Interviewer: The target is a methyltransferase domain-containing protein from Brachyspira.

Target sequence: MENLSKLYSNRFNDSDVKFKDAMWKVLCKSFFQKYINSEDTVIDIAGGYCEFINNINCKRKIVADLNESVKLYANKDVEVYNENVVKLDFLEDNSIDKVFISNFLEHIDKDSISKLLKNINNKLKRYTGGGVYFDYGA

Starting minibinder: MFLPDFRRISPEVRIFIDGARITYRVAEENGVRLLVVRIEVEEDGRVRRPNVILLAPDLPPDLR

Predicted starting complex, target first:
């Protein structure tokens, strides 16, 4: 029954959700995954429907969002923090390999963006490996 | 409404993946390197252009 299918889908705009999900699978597989290593710890800030974090392969997956609905969409292997996303005080310093943000920064003020980026910098790992060691103190 | 004007440190690269046009560049803000990505989907025209930021300190400035 076509009308019944539309009734079930209209509460959540199901056609848009299916389109977005298919799009994010392609983007993650064909583009974003090459920037994410299998051993990475990755956080998706303001992750929404978790379309990015659910579809990448890495060692540790984290999503944070102020909206508690994020708990409904995150896969079982994703750590969920229903927290203010600007402070990031639930993360240890020097613990995160990659940070992903989509469609969030344009909705917060410049001071909050500056605070978020400063906090992200503190949470990102410092790479001190062999041939690309950059700890010069300059 | 718009992304902040992050300091660009690489040229823009434009690629086409499975019906999506992806335009991306490396930028820098507060000592953090950003992969700034703009995505346009050609299908039916319903998808808003998402502005995507992937932050990784080991990003090369010329993107390879």
């Amino acid at each position: 029954m076509e009308n019944l299918s539309k009734l079930y889908s209209n509460r959540f705009n199901d056609s848009d959700v299916k389109f977005k999900d298919a799009m994010w699978k392609v983007l993650c597989k064909s583009f974003f995954q090459k920037y994410i290593n299998s051993e990475d710890t990755v956080i998706d800030i303001a992750g929404g429907y978790c379309e990015f974090i659910n579809n990448i392969n890495c060692k540790r997956k984290i999503v944070a969002d102020l909206n508690e609905s994020v708990k409904l969409y995150a896969n079982k292997d994703v750590e969920v923090y229903n927290e203010n996303v600007v402070k990031l005080d639930f993360l240890e310093d020097n613990s995160i390999d990659k940070v992903f943000i989509s469609n969030f920064l344009e909705h917060i003020d410049k001071d909050s963006i500056s605070k978020l980026l400063k906090n992200i910098n503190n949470k990102l790992k410092r790479y001190t490996g062999g041939g690309v060691y950059f700890d010069y103190g300059a | 409404m718009f992304l902040p004007d992050f300091r660009r440190i690489s040229p823009e690269v434009r690629i086409f993946i499975d019906g999506a046009r992806i335009t991306y560049r490396v930028a820098e803000e507060n000592g953090v390197r950003l992969l700034v990505v703009r995505i346009e989907v050609e299908e039916d025209g319903r998808v808003r252009r998402p502005n995507v930021i992937l932050l990784a300190p080991d990003l090369p400035p010329d993107l390879r």

Designer: All structures and binding outcomes here are computed, not measured.

Interviewer: Would L3R, F6M, V32A and L55E be expected to raise or lower binding?

Designer: Lower it sharply, most likely; no reliable pose emerges. In the starting binder, Phe6 rests on target Leu105 and Leu117, and strand residue Leu55 on target Val99 and Ile120. Glutamate may suit that greasy patch poorly, though no edit is isolated.

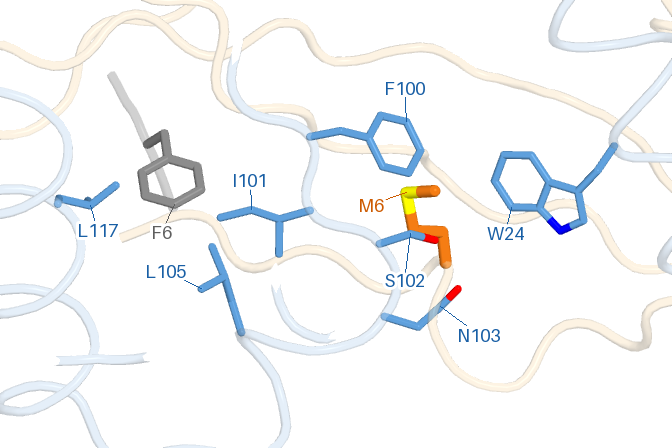
F6M on the earlier pose near target Leu105 and Leu117, with the old side chain gray, the new orange and target residues blue. In every panel, a dashed line is a polar contact in that particular model; a bond that most other predictions lack is treated as absent in the text.

Interviewer: Would E29I, L35N and L55M change binding?

Designer: Yes, it is predicted to be far weaker, again without a credible pose. Polar asparagine may be a poor substitute for binder Leu35, which lies against target Phe31 and Tyr35.

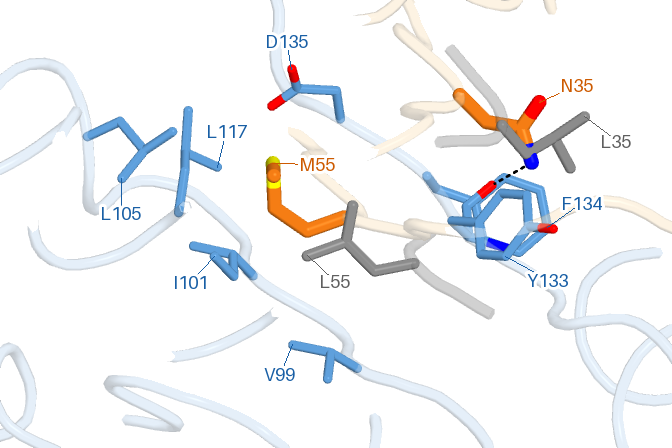
L55M and L35N, with target Val99, Ile101 and Leu117.

Interviewer: What do V52S and P57K do to the complex?

Designer: They strengthen it in the model, giving a new working design. Binder Ser52, on the fourth strand, keeps valine's contacts with target Phe32 and Phe100 and adds a hydrogen bond to Ser102. Loop residue Lys57 retains proline's packing and hydrogen-bonds to target Asn121, despite the like charge of nearby Arg126. Either could explain the gain.

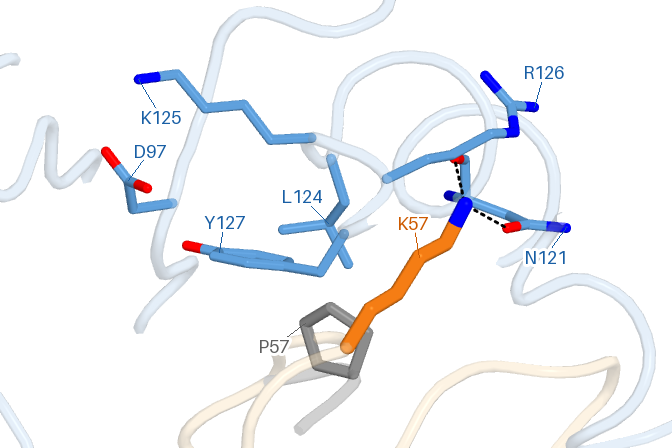
P57K, with target Asn121, Leu124, Arg126 and Tyr127.

Interviewer: Should I22V and K57I raise or lower binding?

Designer: Lower it, most likely. The shorter binder Val22 loses target Leu27, while Ile57 cannot make lysine's side-chain hydrogen bonds and meets target Lys98 instead. The pose shifts, and binder Asn51 loses its backbone pairing with target Asn103.

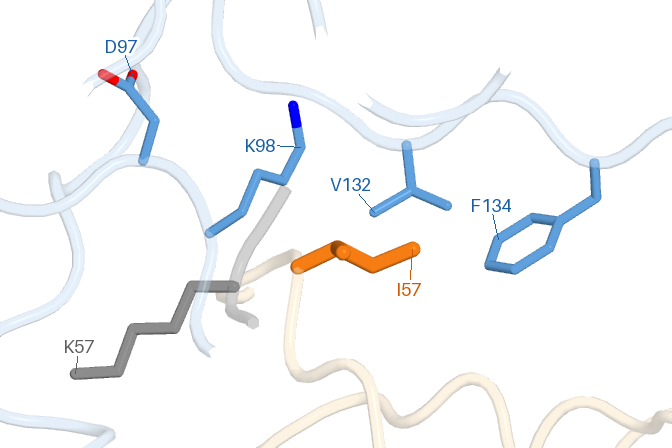
K57I near target Asp97 and Lys98, with the old binder laid onto the new pose.

Interviewer: Would binding differ with N30D, G31F and I39Q?

Designer: It should be much weaker, and no dependable pose is found. Glutamine puts a polar group where binder Ile39 meets target Leu27 and Phe32. Replacing flexible Gly31 might also strain the binder's loop.

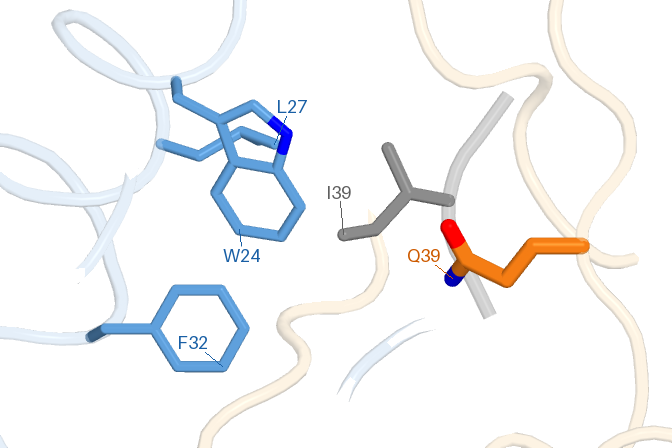
I39Q on the earlier pose, with target Trp24, Leu27 and Phe32.

Interviewer: How do I22M, N30L, R48M and K57V affect the complex?

Designer: They weaken it greatly in the prediction, leaving the pose uncertain. Methionine cannot replace binder Arg48's salt bridge to target Asp16, nor valine Lys57's side-chain bonding to target Asn121. Both losses may contribute.

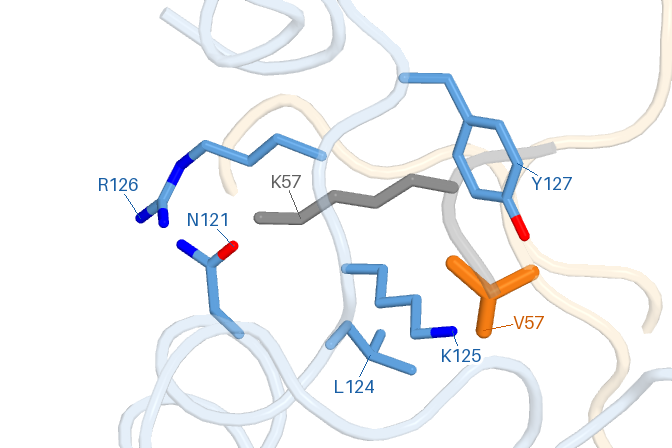
K57V on the earlier pose, with target Asn121, Leu124 and Tyr127.

Interviewer: Would you expect E43H, P50I and R64P to raise or lower binding?

Designer: Raise it, most likely, so they join the working design. Binder Ile50 extends proline's contact with target Trp24 to Met23, plausibly covering more hydrophobic helix surface. Terminal Pro64 reaches target Tyr35, where arginine had no lasting contact, and His43 stays on target Phe19. The credit cannot be divided.

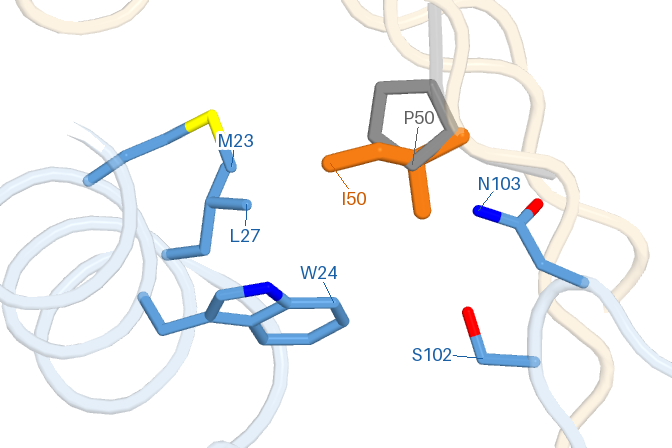
P50I, with target Met23, Trp24 and Leu27.

Interviewer: Would H43V, R48M, S52Y and A56D alter binding?

Designer: Yes, the model has it far weaker, with a shifted pose. Binder residues 43 and 48 leave target Phe19 for Tyr8, and Arg48's salt bridge disappears. Binder Tyr52 reaches target Trp24 but loses the Ser102 hydrogen bond; its ring may be too bulky here.

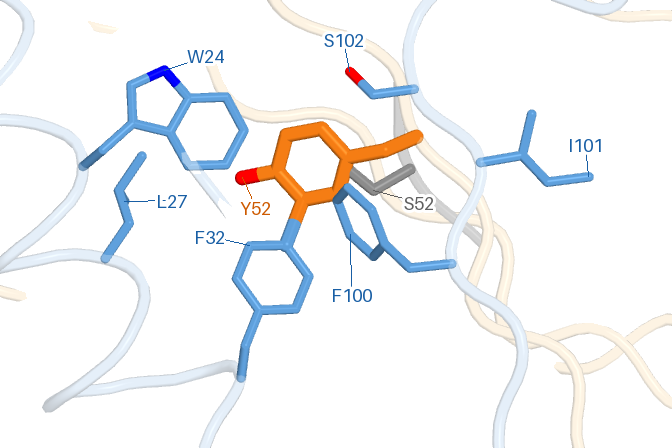
S52Y, with target Trp24, Phe32, Phe100 and Ser102.

Interviewer: What do L35I, R49H and I53M do to the complex's strength?

Designer: Nothing notable is predicted, so they are not kept. Binder Ile35 loses target Phe31 but retains Tyr35, and His49, like arginine, only grazes target Asn103. Binder Met53 adds target Leu105 and preserves the backbone pairing with Ile101.

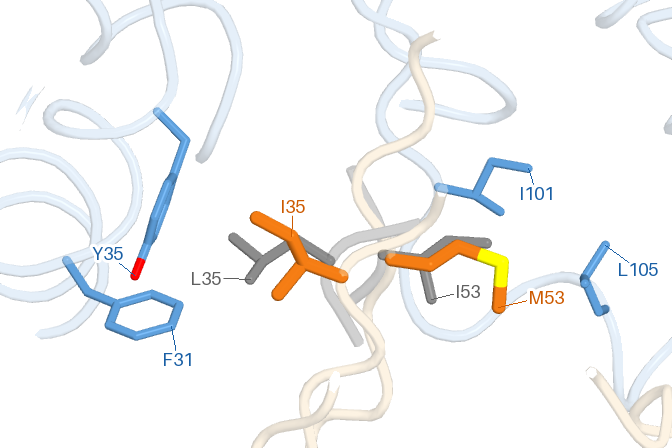
I53M and L35I, with target Phe31, Tyr35, Ile101 and Leu105.

Interviewer: Should binding rise or fall with I15R, V41T, R48I and I53V?

Designer: Fall, most likely. Binder Arg15 gives up target Phe31, Thr41 loses Phe19 and most contact with Met23, and Ile48 cannot pair with Asp16. Binder Val53 keeps its contacts, so I suspect the other edits.

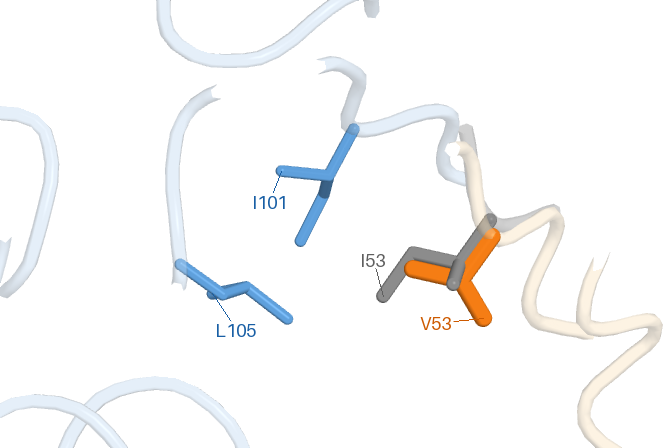
I53V, with target Ile101 and Leu105.

Interviewer: Would E42R, D44R, P61L and D62T make any difference?

Designer: Yes, binding is predicted to be stronger, and this becomes the working design. In a binder loop, Asp44 only brushed target Ser15, whereas Arg44 forms a salt bridge with Asp16. Binder Arg42 and Leu61 make no steady contact, and Thr62 skims target Tyr35. Removing acids near an acidic stretch of target may help, but no edit is tested alone.

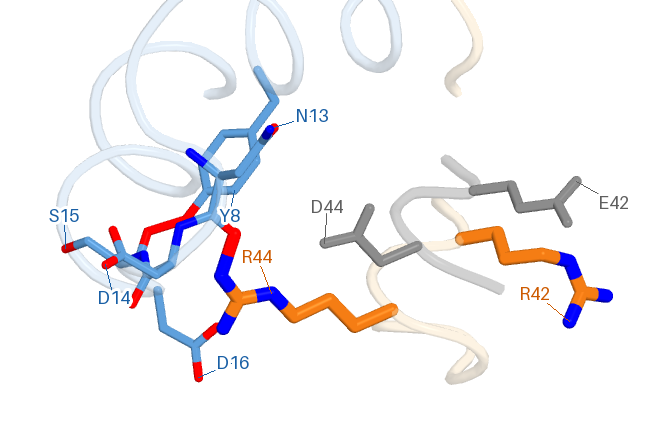
D44R and E42R, with target Asp14, Ser15 and Asp16.

Interviewer: What happens to the complex with L3F, R44K and I53V?

Designer: Its modelled strength hardly changes, so the working design stays. Binder Phe3 adds target Glu106 to its Leu105 contact, and Val53 remains paired with target Ile101. Lys44 loses the salt bridge, which suggests that bond is dispensable or offset here.

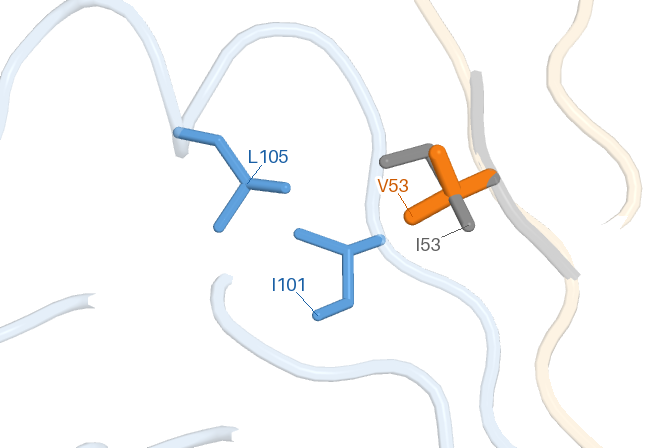
I53V, with target Ile101 and Leu105.

Interviewer: Would H43K, R44F and D58Y be expected to raise or lower binding?

Designer: Neither, most likely, and none is kept. Binder Lys43 still touches target Phe19, and Tyr58 replaces aspartate against target Tyr127. Phe44 also drops the salt bridge, so the earlier gain may not rest on it.

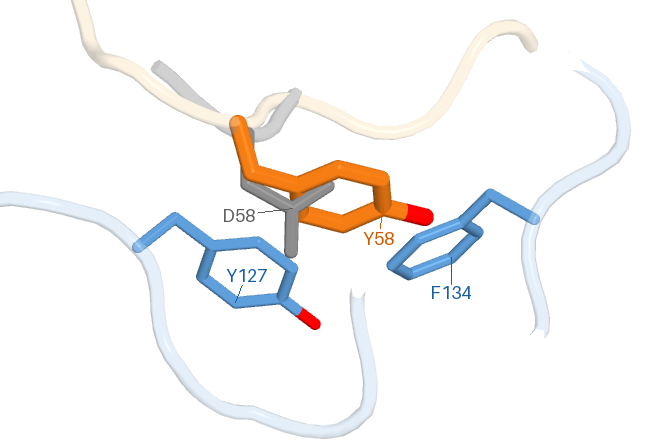
D58Y, with target Tyr127 and Phe134.

Interviewer: Would the binder hold any differently with I17L, I22V and L54V?

Designer: Essentially no differently, by prediction, so nothing carries forward. Binder Leu17 keeps target Ser30 and Phe31, while Val54 trades target Tyr35 and Ile36 for Phe32. Val22 again loses target Leu27, which points toward K57I as the costlier edit in their earlier pairing.

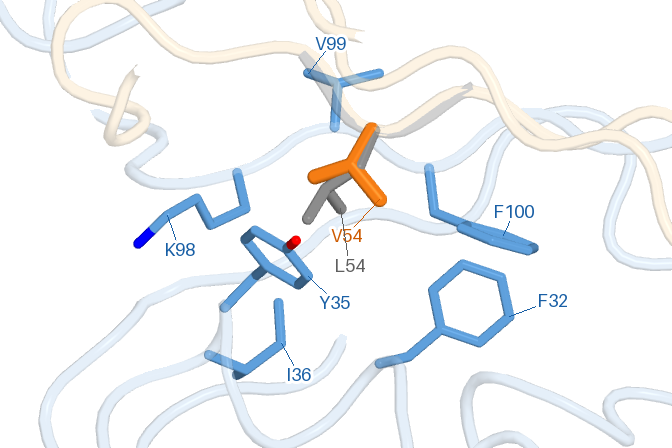
L54V, with target Phe32, Tyr35, Ile36 and Phe100.

Interviewer: What do F6W, L55F and L63I do to the complex?

Designer: Little in the model, and the working design stands. Binder Trp6 adds target Leu105, Phe55 adds Leu117, and Ile63 keeps leucine's partners. The patch apparently accepts larger rings without rewarding them. Since phenylalanine fits at 55, these contacts do not explain the earlier loss involving methionine.

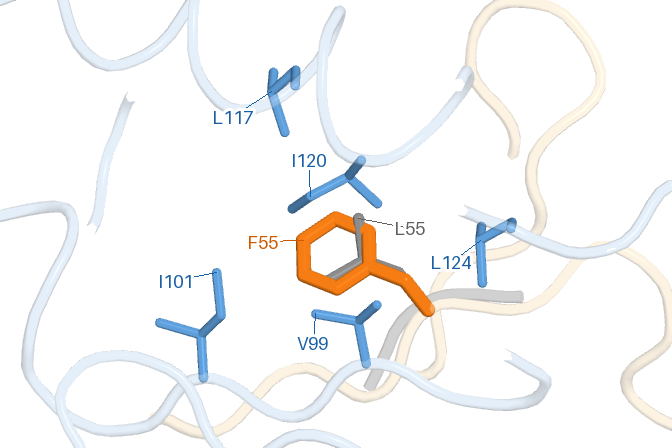
L55F, with target Val99, Ile101, Leu117 and Ile120.

Interviewer: Are L35Y, V37W and H43W likely to raise or lower binding?

Designer: Lower it substantially, the prediction says. Trp37 adds target Tyr35 and Trp43 keeps target Phe19, but the binder's new Tyr35 and its Tyr24 both lose target Phe31. Large rings along the third strand may crowd the fit against the target's helices.

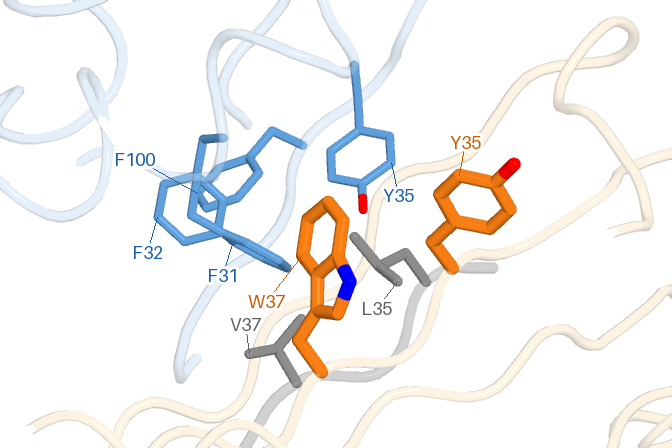
V37W and L35Y, with target Phe31, Phe32 and Tyr35.

Interviewer: Would I22K, N30D and I39V change binding?

Designer: Yes, it is expected to be far weaker. Binder Lys22 scarcely reaches target Leu27 and Phe31, Val39 loses Phe32, and Ile15 also leaves Phe31. Binder Asp30 keeps the backbone bond to target Asn121, so disrupted hydrophobic packing seems the likelier cause.

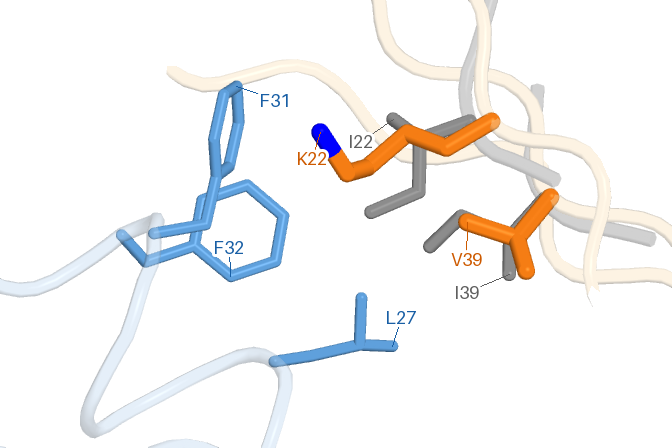
I22K and I39V, with target Leu27, Phe31 and Phe32.

Interviewer: Which design comes out best?

Designer: The one carrying V52S, P57K, E43H, P50I, R64P, E42R, D44R, P61L and D62T. It is predicted to bind far better than the start, with a confidently modelled interface.

Final sequence: MFLPDFRRISPEVRIFIDGARITYRVAEENGVRLLVVRIEVRHRGRVRRINSILLAKDLPLTLP

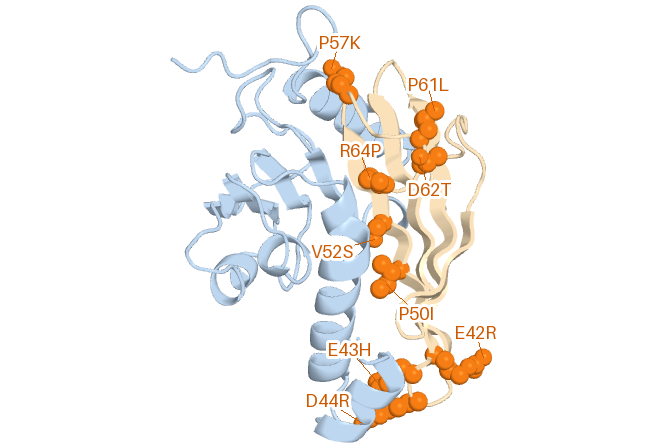
The final complex, with the target pale blue, the binder pale orange and changed side chains as orange spheres.

Interviewer: What does this target want from a binder?

Designer: The predictions favor backbone pairing from binder positions 51, 53 and 55 to target Asn103, Ile101 and Val99, with leucine or phenylalanine at 55. They favor moderate-sized aliphatic side chains at binder 15, 17, 22, 35, 37, 39, 41 and 50, covering the helical face from target Phe19 to Tyr35, especially Phe31.

The preferred polar partners are binder Ser52 for target Ser102, Lys57 for Asn121 and Arg48 for Asp16. Binder positions 44, 53 and 58 look tolerant.

Because edits come in groups, the cautions are inferences: avoid charged or polar groups in the hydrophobic core, large rings at binder 35, 37 and 52, shortening Ile39, and hydrophobic replacements for Arg48 or Lys57.